Interviewer: The target is a TrkA family potassium uptake protein from Thermoprotei, possibly a single domain of it.

Target: MKILIIGGGKSTEELLKNLDLRREEVTVVEKNPELRQEILSKFDVTVIGKDASDFSLYSEVKMPEQDVVIALTESDEVNVLSLSIAKMHEIPYRIALVSDRRIADLIRYLGIGIPVIQSSLVASVIMNYLFTMKNSIELMRFKIGEDEYHLYYVTVTENDQAIGQKITDIEKRAEPSLLKILMVFDGESFRAPMPDDEIKTGYQLIILSSLDNIDGIIKG

Starting minibinder: MKKYKPGQELNKKELREYARQKVGEFMMFLMKNGMFPKDKKKSKEEKEKIVEEIVEKIIKIVD

Predicted starting complex, target first:
Amino acid sequence: MKILIIGGGKSTEELLKNLDLRREEVTVVEKNPELRQEILSKFDVTVIGKDASDFSLYSEVKMPEQDVVIALTESDEVNVLSLSIAKMHEIPYRIALVSDRRIADLIRYLGIGIPVIQSSLVASVIMNYLFTMKNSIELMRFKIGEDEYHLYYVTVTENDQAIGQKITDIEKRAEPSLLKILMVFDGESFRAPMPDDEIKTGYQLIILSSLDNIDGIIKG
Amino acid sequence: MKKYKPGQELNKKELREYARQKVGEFMMFLMKNGMFPKDKKKSKEEKEKIVEEIVEKIIKIVD
Repeated sequence: MKILIIGGGKSTEELLKNLDLRREEVTVVEKNPELRQEILSKFDVTVIGKDASDFSLYSEVKMPEQDVVIALTESDEVNVLSLSIAKMHEIPYRIALVSDRRIADLIRYLGIGIPVIQSSLVASVIMNYLFTMKNSIELMRFKIGEDEYHLYYVTVTENDQAIGQKITDIEKRAEPSLLKILMVFDGESFRAPMPDDEIKTGYQLIILSSLDNIDGIIKG
Repeated sequence: MKKYKPGQELNKKELREYARQKVGEFMMFLMKNGMFPKDKKKSKEEKEKIVEEIVEKIIKIVD
């Protein structure tokens, strides 16, 4: 694909690390000469030293030949302008980073592209971490006869007691209370635990237990 | 669909039904957060398999 990226900051740098630059023809637009030099020193891409508001830019980049326009400047206004110009040239894929939710709503309303709300993405990641950082989530609780059972979901974090321990050792430490790790998410899919599995940061566990609080075993 | 209360005393049939509901709701939550493969058919089949495996493990352990 031919990809035009408006802005040469940190977001652009991270995107370029993840693109296959042998398959994708990438042009970056950045007016700051220091940022241009950083991009050129790290990546095999074309870099144009113009302001995104300079209309001669769009002749120079051969706008009608672009498949994708990605607007990653720190200015919501510049990013909206870039998408509007891309729409005028009928570029099929148009993406912009925005900080303001109201600007994202405007992009959607005008139908000029796909907004990506940076603050919402950051907040979602942080909230997920905070939610699982200190406590397990109880998915269900029930009784069979006199015995009460809990099904927990736990995200393992770097400070957790369980880090580096084998699953079978964790289960033994809960005795005489029941604790069974039923499933492990190891970063790819949920799978059955193996007895020699060692618990690592970022693992997610499904746990059946008779304990009404498993934090003394898992979290510490 | 029957509603169960947390901490309710259950028989094995009721436990299987309750566990399917709660584990299924949780797997749907994970799917919304991108934890499953992009292929919707494979993701659905994979989700159902995981749900049933968890349910049957619960039944076996508490039996």

How does the design sit?

Designer: Binder residues run to 63; higher numbers are the target's. An opening loop hydrogen bonds, backbone to backbone, with Arg141 and Lys143, and two helices cover a largely hydrophobic sheet that includes Met140, Phe142, Met183 and Ile206. All structures and binding effects here are computed estimates, not measurements.

Interviewer: With this as the template, take p.Lys32Glu and p.Met35Pro. Lys32 has no steady contact; Met35 rests on Phe185. How does the design rank?

Designer: About level in predicted binding, so the template stays. Neither new residue holds a contact, while Met27 reaches Phe190. The Phe185 contact seems dispensable here.

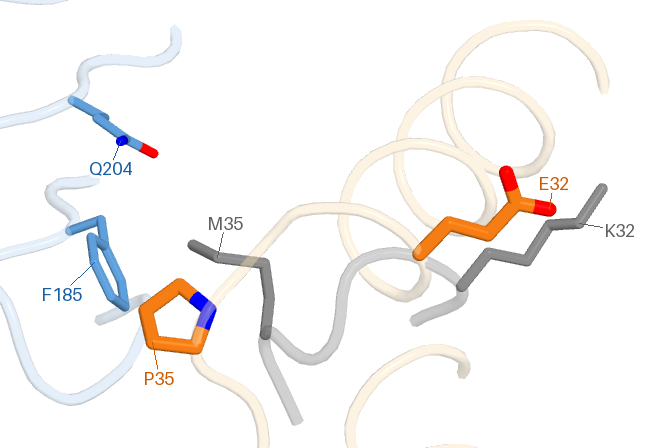
Changes p.Met35Pro and p.Lys32Glu with Phe185 and Gln204, showing old side chains in gray, new ones in orange and target residues in blue. Each close-up shows one of several predicted models, with close polar atoms joined by dashes; the discussion ignores those that don't recur across predictions.

Interviewer: Glu9 lies against Lys143, and Lys22 against Met140. I can only budget for improvements. Do p.Glu9Ala and p.Lys22Tyr qualify?

Designer: No, predicted binding drops sharply. Ala9 only grazes Lys143, and Tyr22 grazes Leu139. Tyr4 moves onto Met140, but Tyr18 and Ala19 leave it, suggesting that the first helix is unseated.

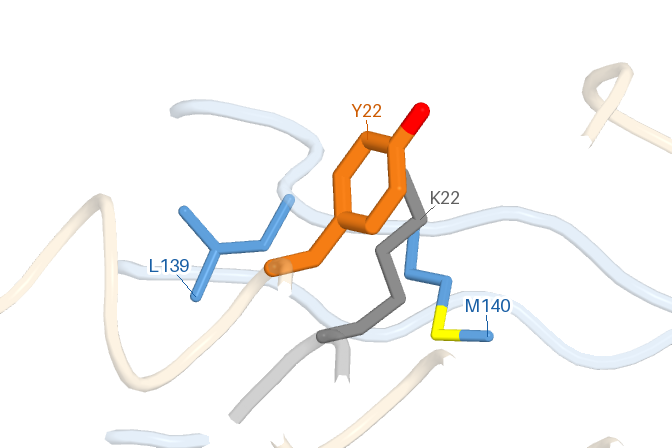
Change p.Lys22Tyr with Leu139 and Met140.

Interviewer: Met1 has no lasting contact, and Ile50 meets Phe190. What do p.Met1Ser and p.Ile50Val do to affinity?

Designer: Predicted affinity rises, and this becomes the template. Ser1 stays free, Val50 keeps Phe190, and Met27 gains Phe190 and Ile206. The smaller valine may let the helices settle, though neither change is tested alone.

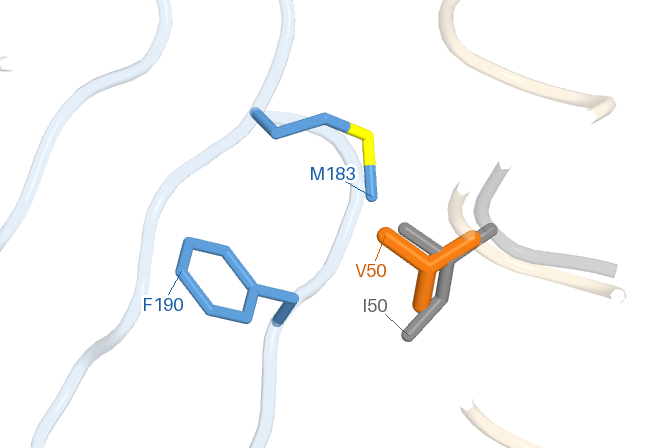
Change p.Ile50Val with Met183 and Phe190.

Interviewer: Where do p.Glu9Val and p.Phe29Leu rank? Glu9 touches Lys143, and Phe29 brushes Asn128.

Designer: Below the template, in the prediction. Val9 still meets Lys143, Leu29 loses its contact, and Phe36 gains Phe190. Losing the acid beside a lysine could matter, as could losing the ring.

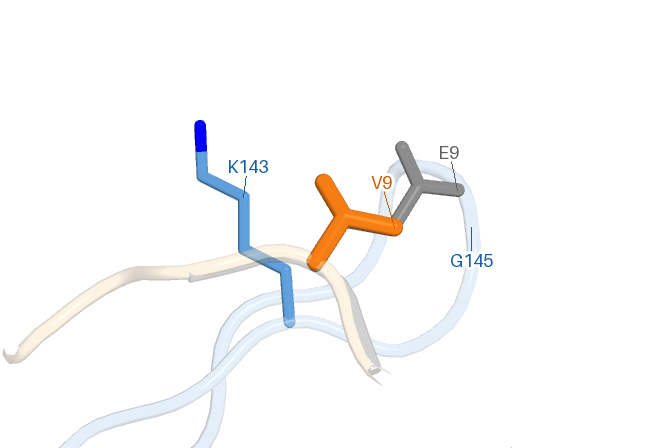
Change p.Glu9Val with Lys143 and Gly145.

Interviewer: Would p.Glu9Asp with p.Ala19Phe earn a place? The originals sit on Lys143 and Met140, respectively.

Designer: No, binding is expected to be far weaker. No reliable pose emerges, so contacts cannot explain it. Perhaps phenylalanine cannot fit where alanine meets the sheet.

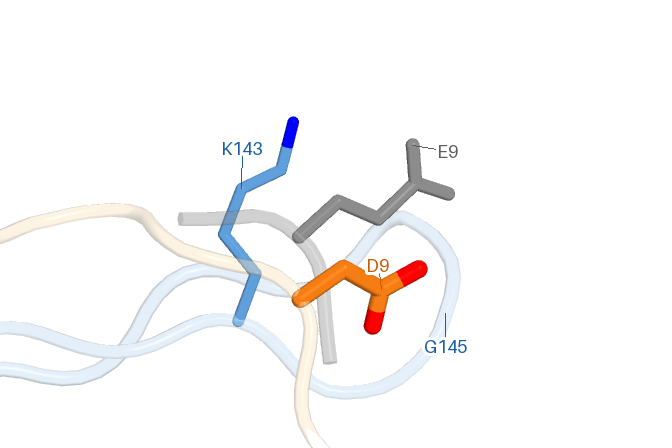
Change p.Glu9Asp with Lys143 and Gly145.

Interviewer: Glu53 leans on Met183, and Ile61 on Leu178, Lys180 and Leu208. What follows from p.Glu53Pro and p.Ile61Val?

Designer: Predicted affinity falls steeply. Val61 keeps those partners, but Pro53 has none, and Met27 loses Phe190 and Ile206. Proline, lacking a backbone hydrogen bond donor, probably distorts the second helix.

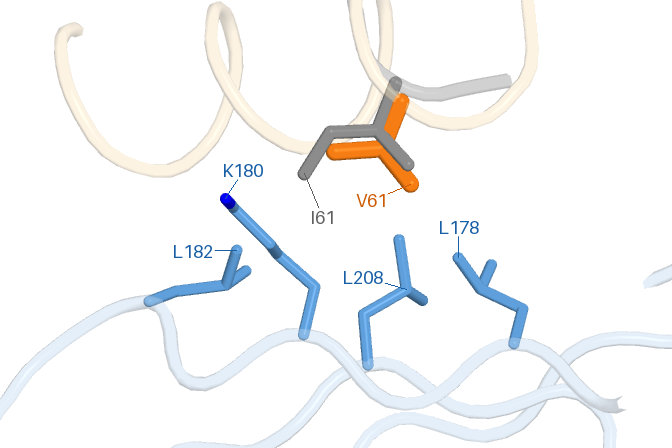
Change p.Ile61Val with Leu178, Lys180, Leu182 and Leu208, the old binder overlaid on the new pose.

Interviewer: How do p.Glu9Leu and p.Leu30Lys compare with the template, where those positions touch Lys143 and Phe190?

Designer: Far below it in modelled binding. Leu9 adds Ile144 and Gly145, and Lys30 keeps Phe190 while hydrogen bonding to Gln204. But the binder shifts, taking Met27 and Ile54 off Ile206. That hydrophobic packing may be worth more than the additions.

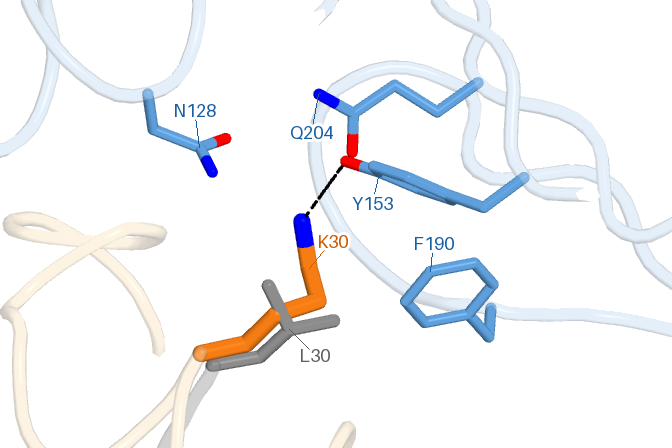
Change p.Leu30Lys with Asn128, Tyr153, Phe190 and Gln204, the old binder overlaid on the new pose.

Interviewer: Met27 covers Phe190 and Ile206. Lys57 lies along Leu182 and hydrogen bonds to its backbone. Are p.Met27Gln and p.Lys57Phe worth funding?

Designer: No, computed binding goes far down. Gln27 disengages, and Phe57 touches Lys180 and Leu182 but cannot supply the hydrogen bond. Val50, Glu53 and Ile54 also lose contacts, so the second helix probably sits less well.

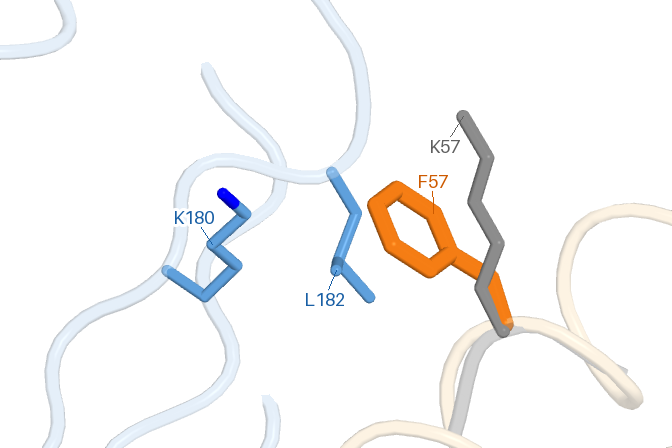
Change p.Lys57Phe with Lys180 and Leu182, the old binder overlaid on the new pose.

Interviewer: Describe the effect of p.Phe26Trp and p.Ile58Leu. Phe26 sits on Leu139 and Tyr153, Ile58 on Phe142 and Leu151.

Designer: Predicted affinity falls a long way. Both keep their partners, with Trp26 adding Phe190 and Ile206, and Leu58 adding Leu208. Yet Met27 loses Ile206 and Met35 loses Phe185. The new shapes may crowd their neighbours; the contacts alone don't explain so large a drop.

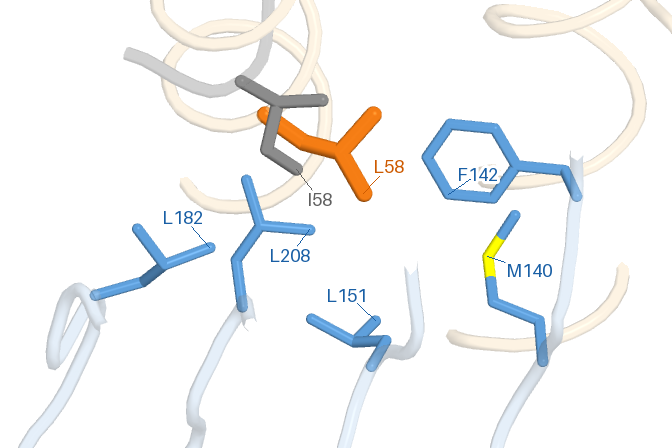
Change p.Ile58Leu with Met140, Phe142, Leu151, Leu182 and Leu208.

Interviewer: Pro6 skims Arg141, and Ile58 fills the space by Phe142 and Leu151. Where would you place p.Pro6Glu with p.Ile58Ala?

Designer: Far below the template, as predicted. Glu6 is free, and Ala58 reaches only Leu208. The binder shifts, and Gly7 and Gln8 lose their backbone hydrogen bonds. A cavity at 58 or a looser loop could be responsible.

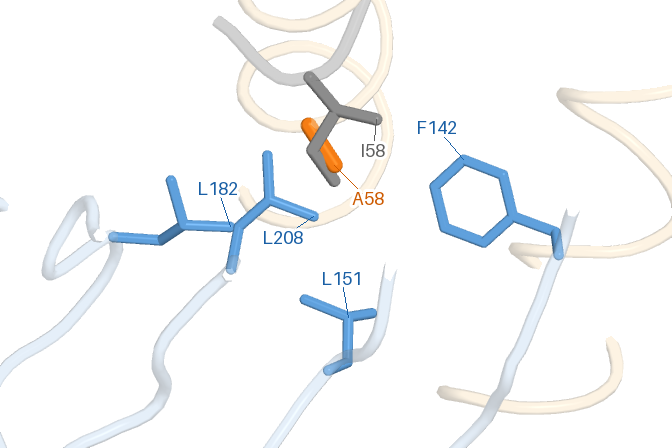
Change p.Ile58Ala with Phe142, Leu151, Leu182 and Leu208.

Interviewer: Do p.Tyr18Arg and p.Phe26Tyr make the budget? Tyr18 covers Met140 and Phe142 and hydrogen bonds to the Arg141 backbone; Phe26 meets Leu139 and Tyr153.

Designer: They don't; expected binding is much weaker, with no dependable pose to inspect. Plausibly, charge and a hydroxyl are poorly tolerated against these hydrophobic surfaces.

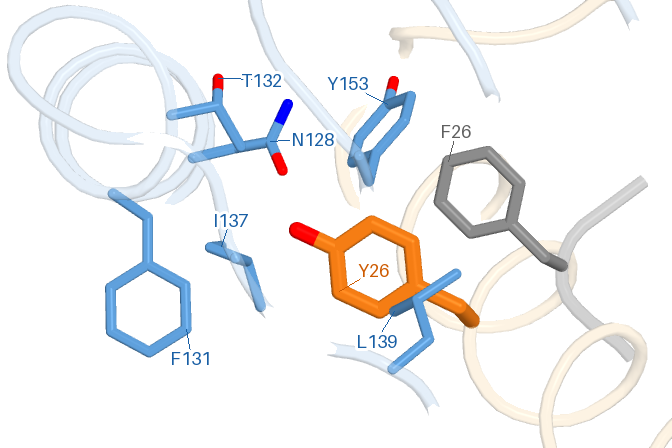
Change p.Phe26Tyr with Asn128, Phe131, Thr132, Ile137, Leu139 and Tyr153.

Interviewer: Pro6 brushes Arg141, and Gly7 bonds to its backbone. How does affinity respond to p.Pro6Leu and p.Gly7Leu?

Designer: It is predicted to fall heavily. Leu6 holds nothing. Leu7 touches Arg141, Phe142, Lys143 and Glu148, but the hydrogen bond goes, and Tyr18 leaves Phe142. The loop may need a backbone shape that glycine and proline favor.

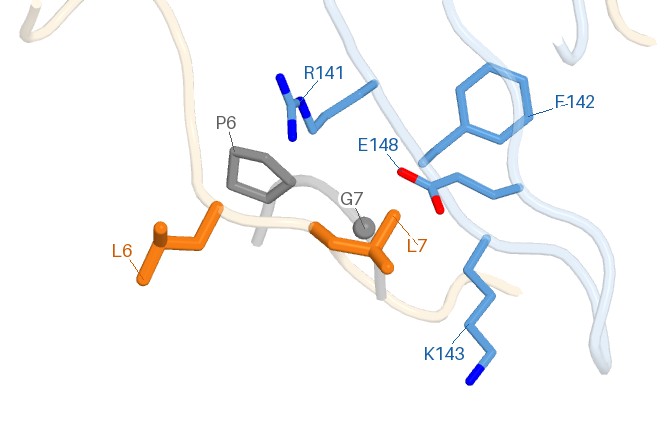
Changes p.Gly7Leu and p.Pro6Leu with Arg141, Phe142, Lys143 and Glu148.

Interviewer: Rank p.Glu9Lys with p.Ile54Thr. Glu9 adjoins Lys143, and Ile54 presses on Met183 and Ile206.

Designer: Far under the template in predicted binding. Lys9 forms a salt bridge with Glu146, but Thr54 merely grazes Leu182 and Met183, and Glu53 loses Met183. Threonine is probably too small and polar for this patch.

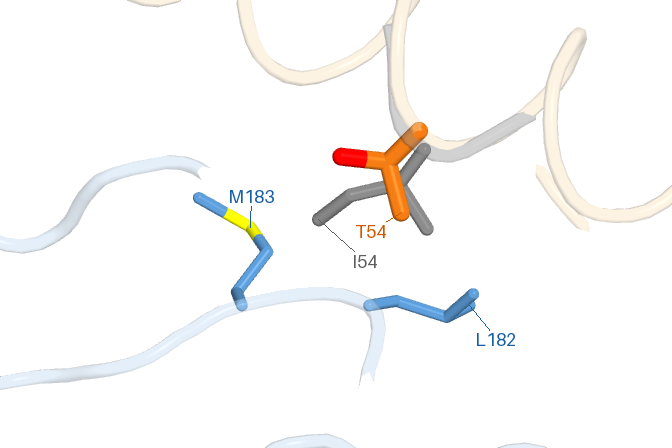
Change p.Ile54Thr with Leu182 and Met183, the old binder overlaid on the new pose.

Interviewer: Does p.Glu9Lys qualify alongside p.Met27Gly? Glu9 again starts on Lys143, and Met27 on Phe190 and Ile206.

Designer: No, modelled binding drops greatly. The Glu146 salt bridge returns, but Gly27 touches nothing. Glycine removes packing and may weaken the helix, though Lys9 could share the blame.

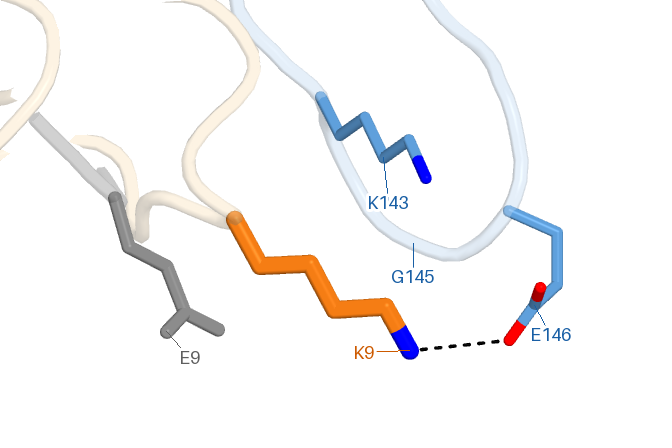
Change p.Glu9Lys with Lys143, Gly145 and Glu146.

Interviewer: What happens with p.Pro6Tyr and p.Leu15Trp? Pro6 lightly touches Arg141, and Leu15 rests on Phe142.

Designer: Predicted affinity plunges, and the pose is too uncertain to read. Tryptophan may be too bulky against Phe142, or the loop may miss its proline.

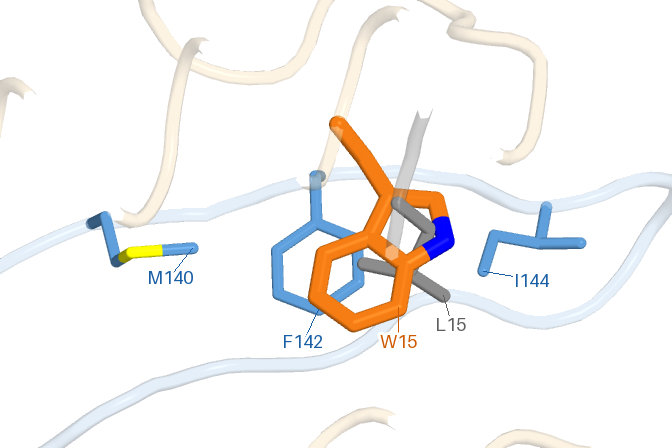
Change p.Leu15Trp with Met140, Phe142 and Ile144.

Interviewer: Leu30 touches Phe190, and Met35 touches Phe185. Where do p.Leu30Gln and p.Met35Lys stand?

Designer: Above the template in predicted binding, so they carry forward. Gln30 keeps Phe190. Lys35 lies across Phe185 and Phe190 and hydrogen bonds to Gln204. Phe26 gains Ile206, Phe36 gains Phe190, and Ile58 gains Leu182. Lysine's long chain and polar tip seem to suit this spot, and unlike in the Lys30 design, the Gln204 bond comes with Ile206 still covered. The credit belongs to the pair.

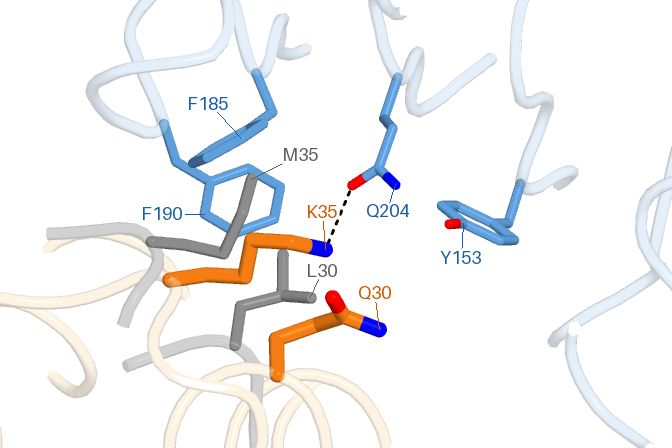
Changes p.Met35Lys and p.Leu30Gln with Tyr153, Phe185, Phe190 and Gln204.

Interviewer: Should I spend on p.Glu53Lys and p.Ile58Lys? Glu53 meets Met183; Ile58 meets Phe142, Leu151 and Leu182.

Designer: No, computed binding is far weaker, and no trustworthy pose forms. Burying a charge in the hydrophobic site at 58 is a likely cost.

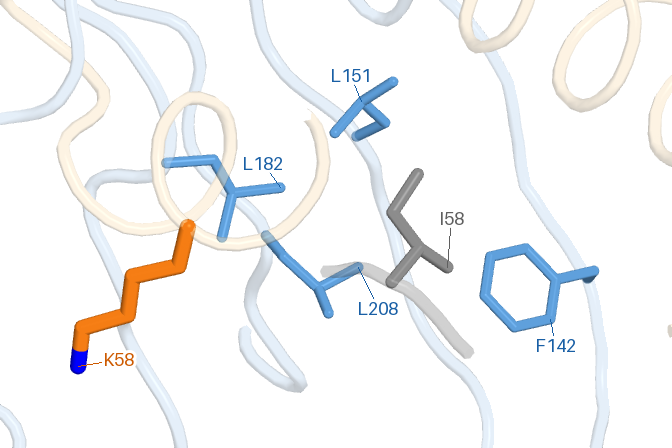
Change p.Ile58Lys with Phe142, Leu151, Leu182 and Leu208, the variant overlaid on the earlier pose.

Interviewer: Phe29 rests on Asn128, and Glu53 on Met183. Describe affinity after p.Phe29Gln and p.Glu53Ala.

Designer: Predicted affinity falls markedly. Gln29 loses contact, and the binder shifts, putting Ala53 on Met140. Met27 leaves Ile206 and Ile58 leaves Leu182. The original residues may help keep the helices in position.

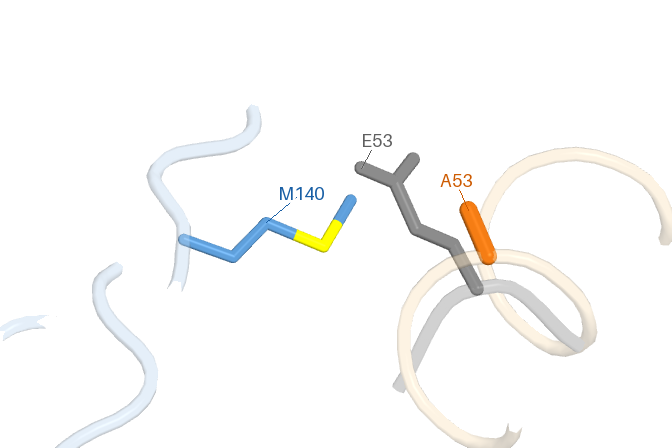
Change p.Glu53Ala with Met140, the old binder overlaid on the new pose.

Interviewer: Which design comes out best?

Designer: The one carrying p.Met1Ser, p.Leu30Gln, p.Met35Lys and p.Ile50Val. Its predicted binding is far better than the starting design's, and its interface is modelled with confidence.

Final sequence: SKKYKPGQELNKKELREYARQKVGEFMMFQMKNGKFPKDKKKSKEEKEKVVEEIVEKIIKIVD

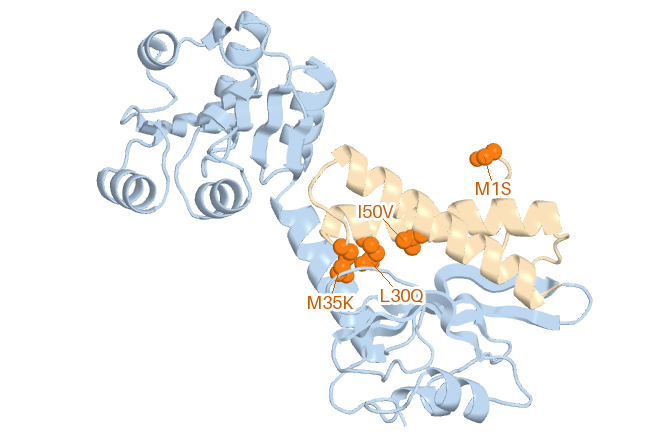
The final complex, with the target pale blue, the binder pale orange and side chains that differ from the start as orange spheres.

Interviewer: What does this target want from a binder?

Designer: The predictions favor a loop in which Gly7, Gln8 and Leu10 pair with the backbone of Arg141 and Lys143, followed by closely fitted hydrophobic packing. That means Leu15, Tyr18 and a small Ala19 over Met140 and Phe142; Phe26 on Leu139 and Tyr153; Met27, Val50 and Ile54 around Met183, Phe190 and Ile206; and Ile58, Ile61 and Val62 across the patch including Phe142, Leu151 and Leu208. Polar groups do well where they have partners: Lys57 to the Leu182 backbone, and Lys35, accompanied by Gln30, to Gln204.

They also favor keeping Pro6, Glu9, Phe29 and Glu53, and avoiding extra bulk, cavities or charge in the hydrophobic centre, and proline or glycine within the helices. Because changes come in pairs, these single-position lessons are inferences. Added contacts count for little in these predictions when existing packing is disturbed.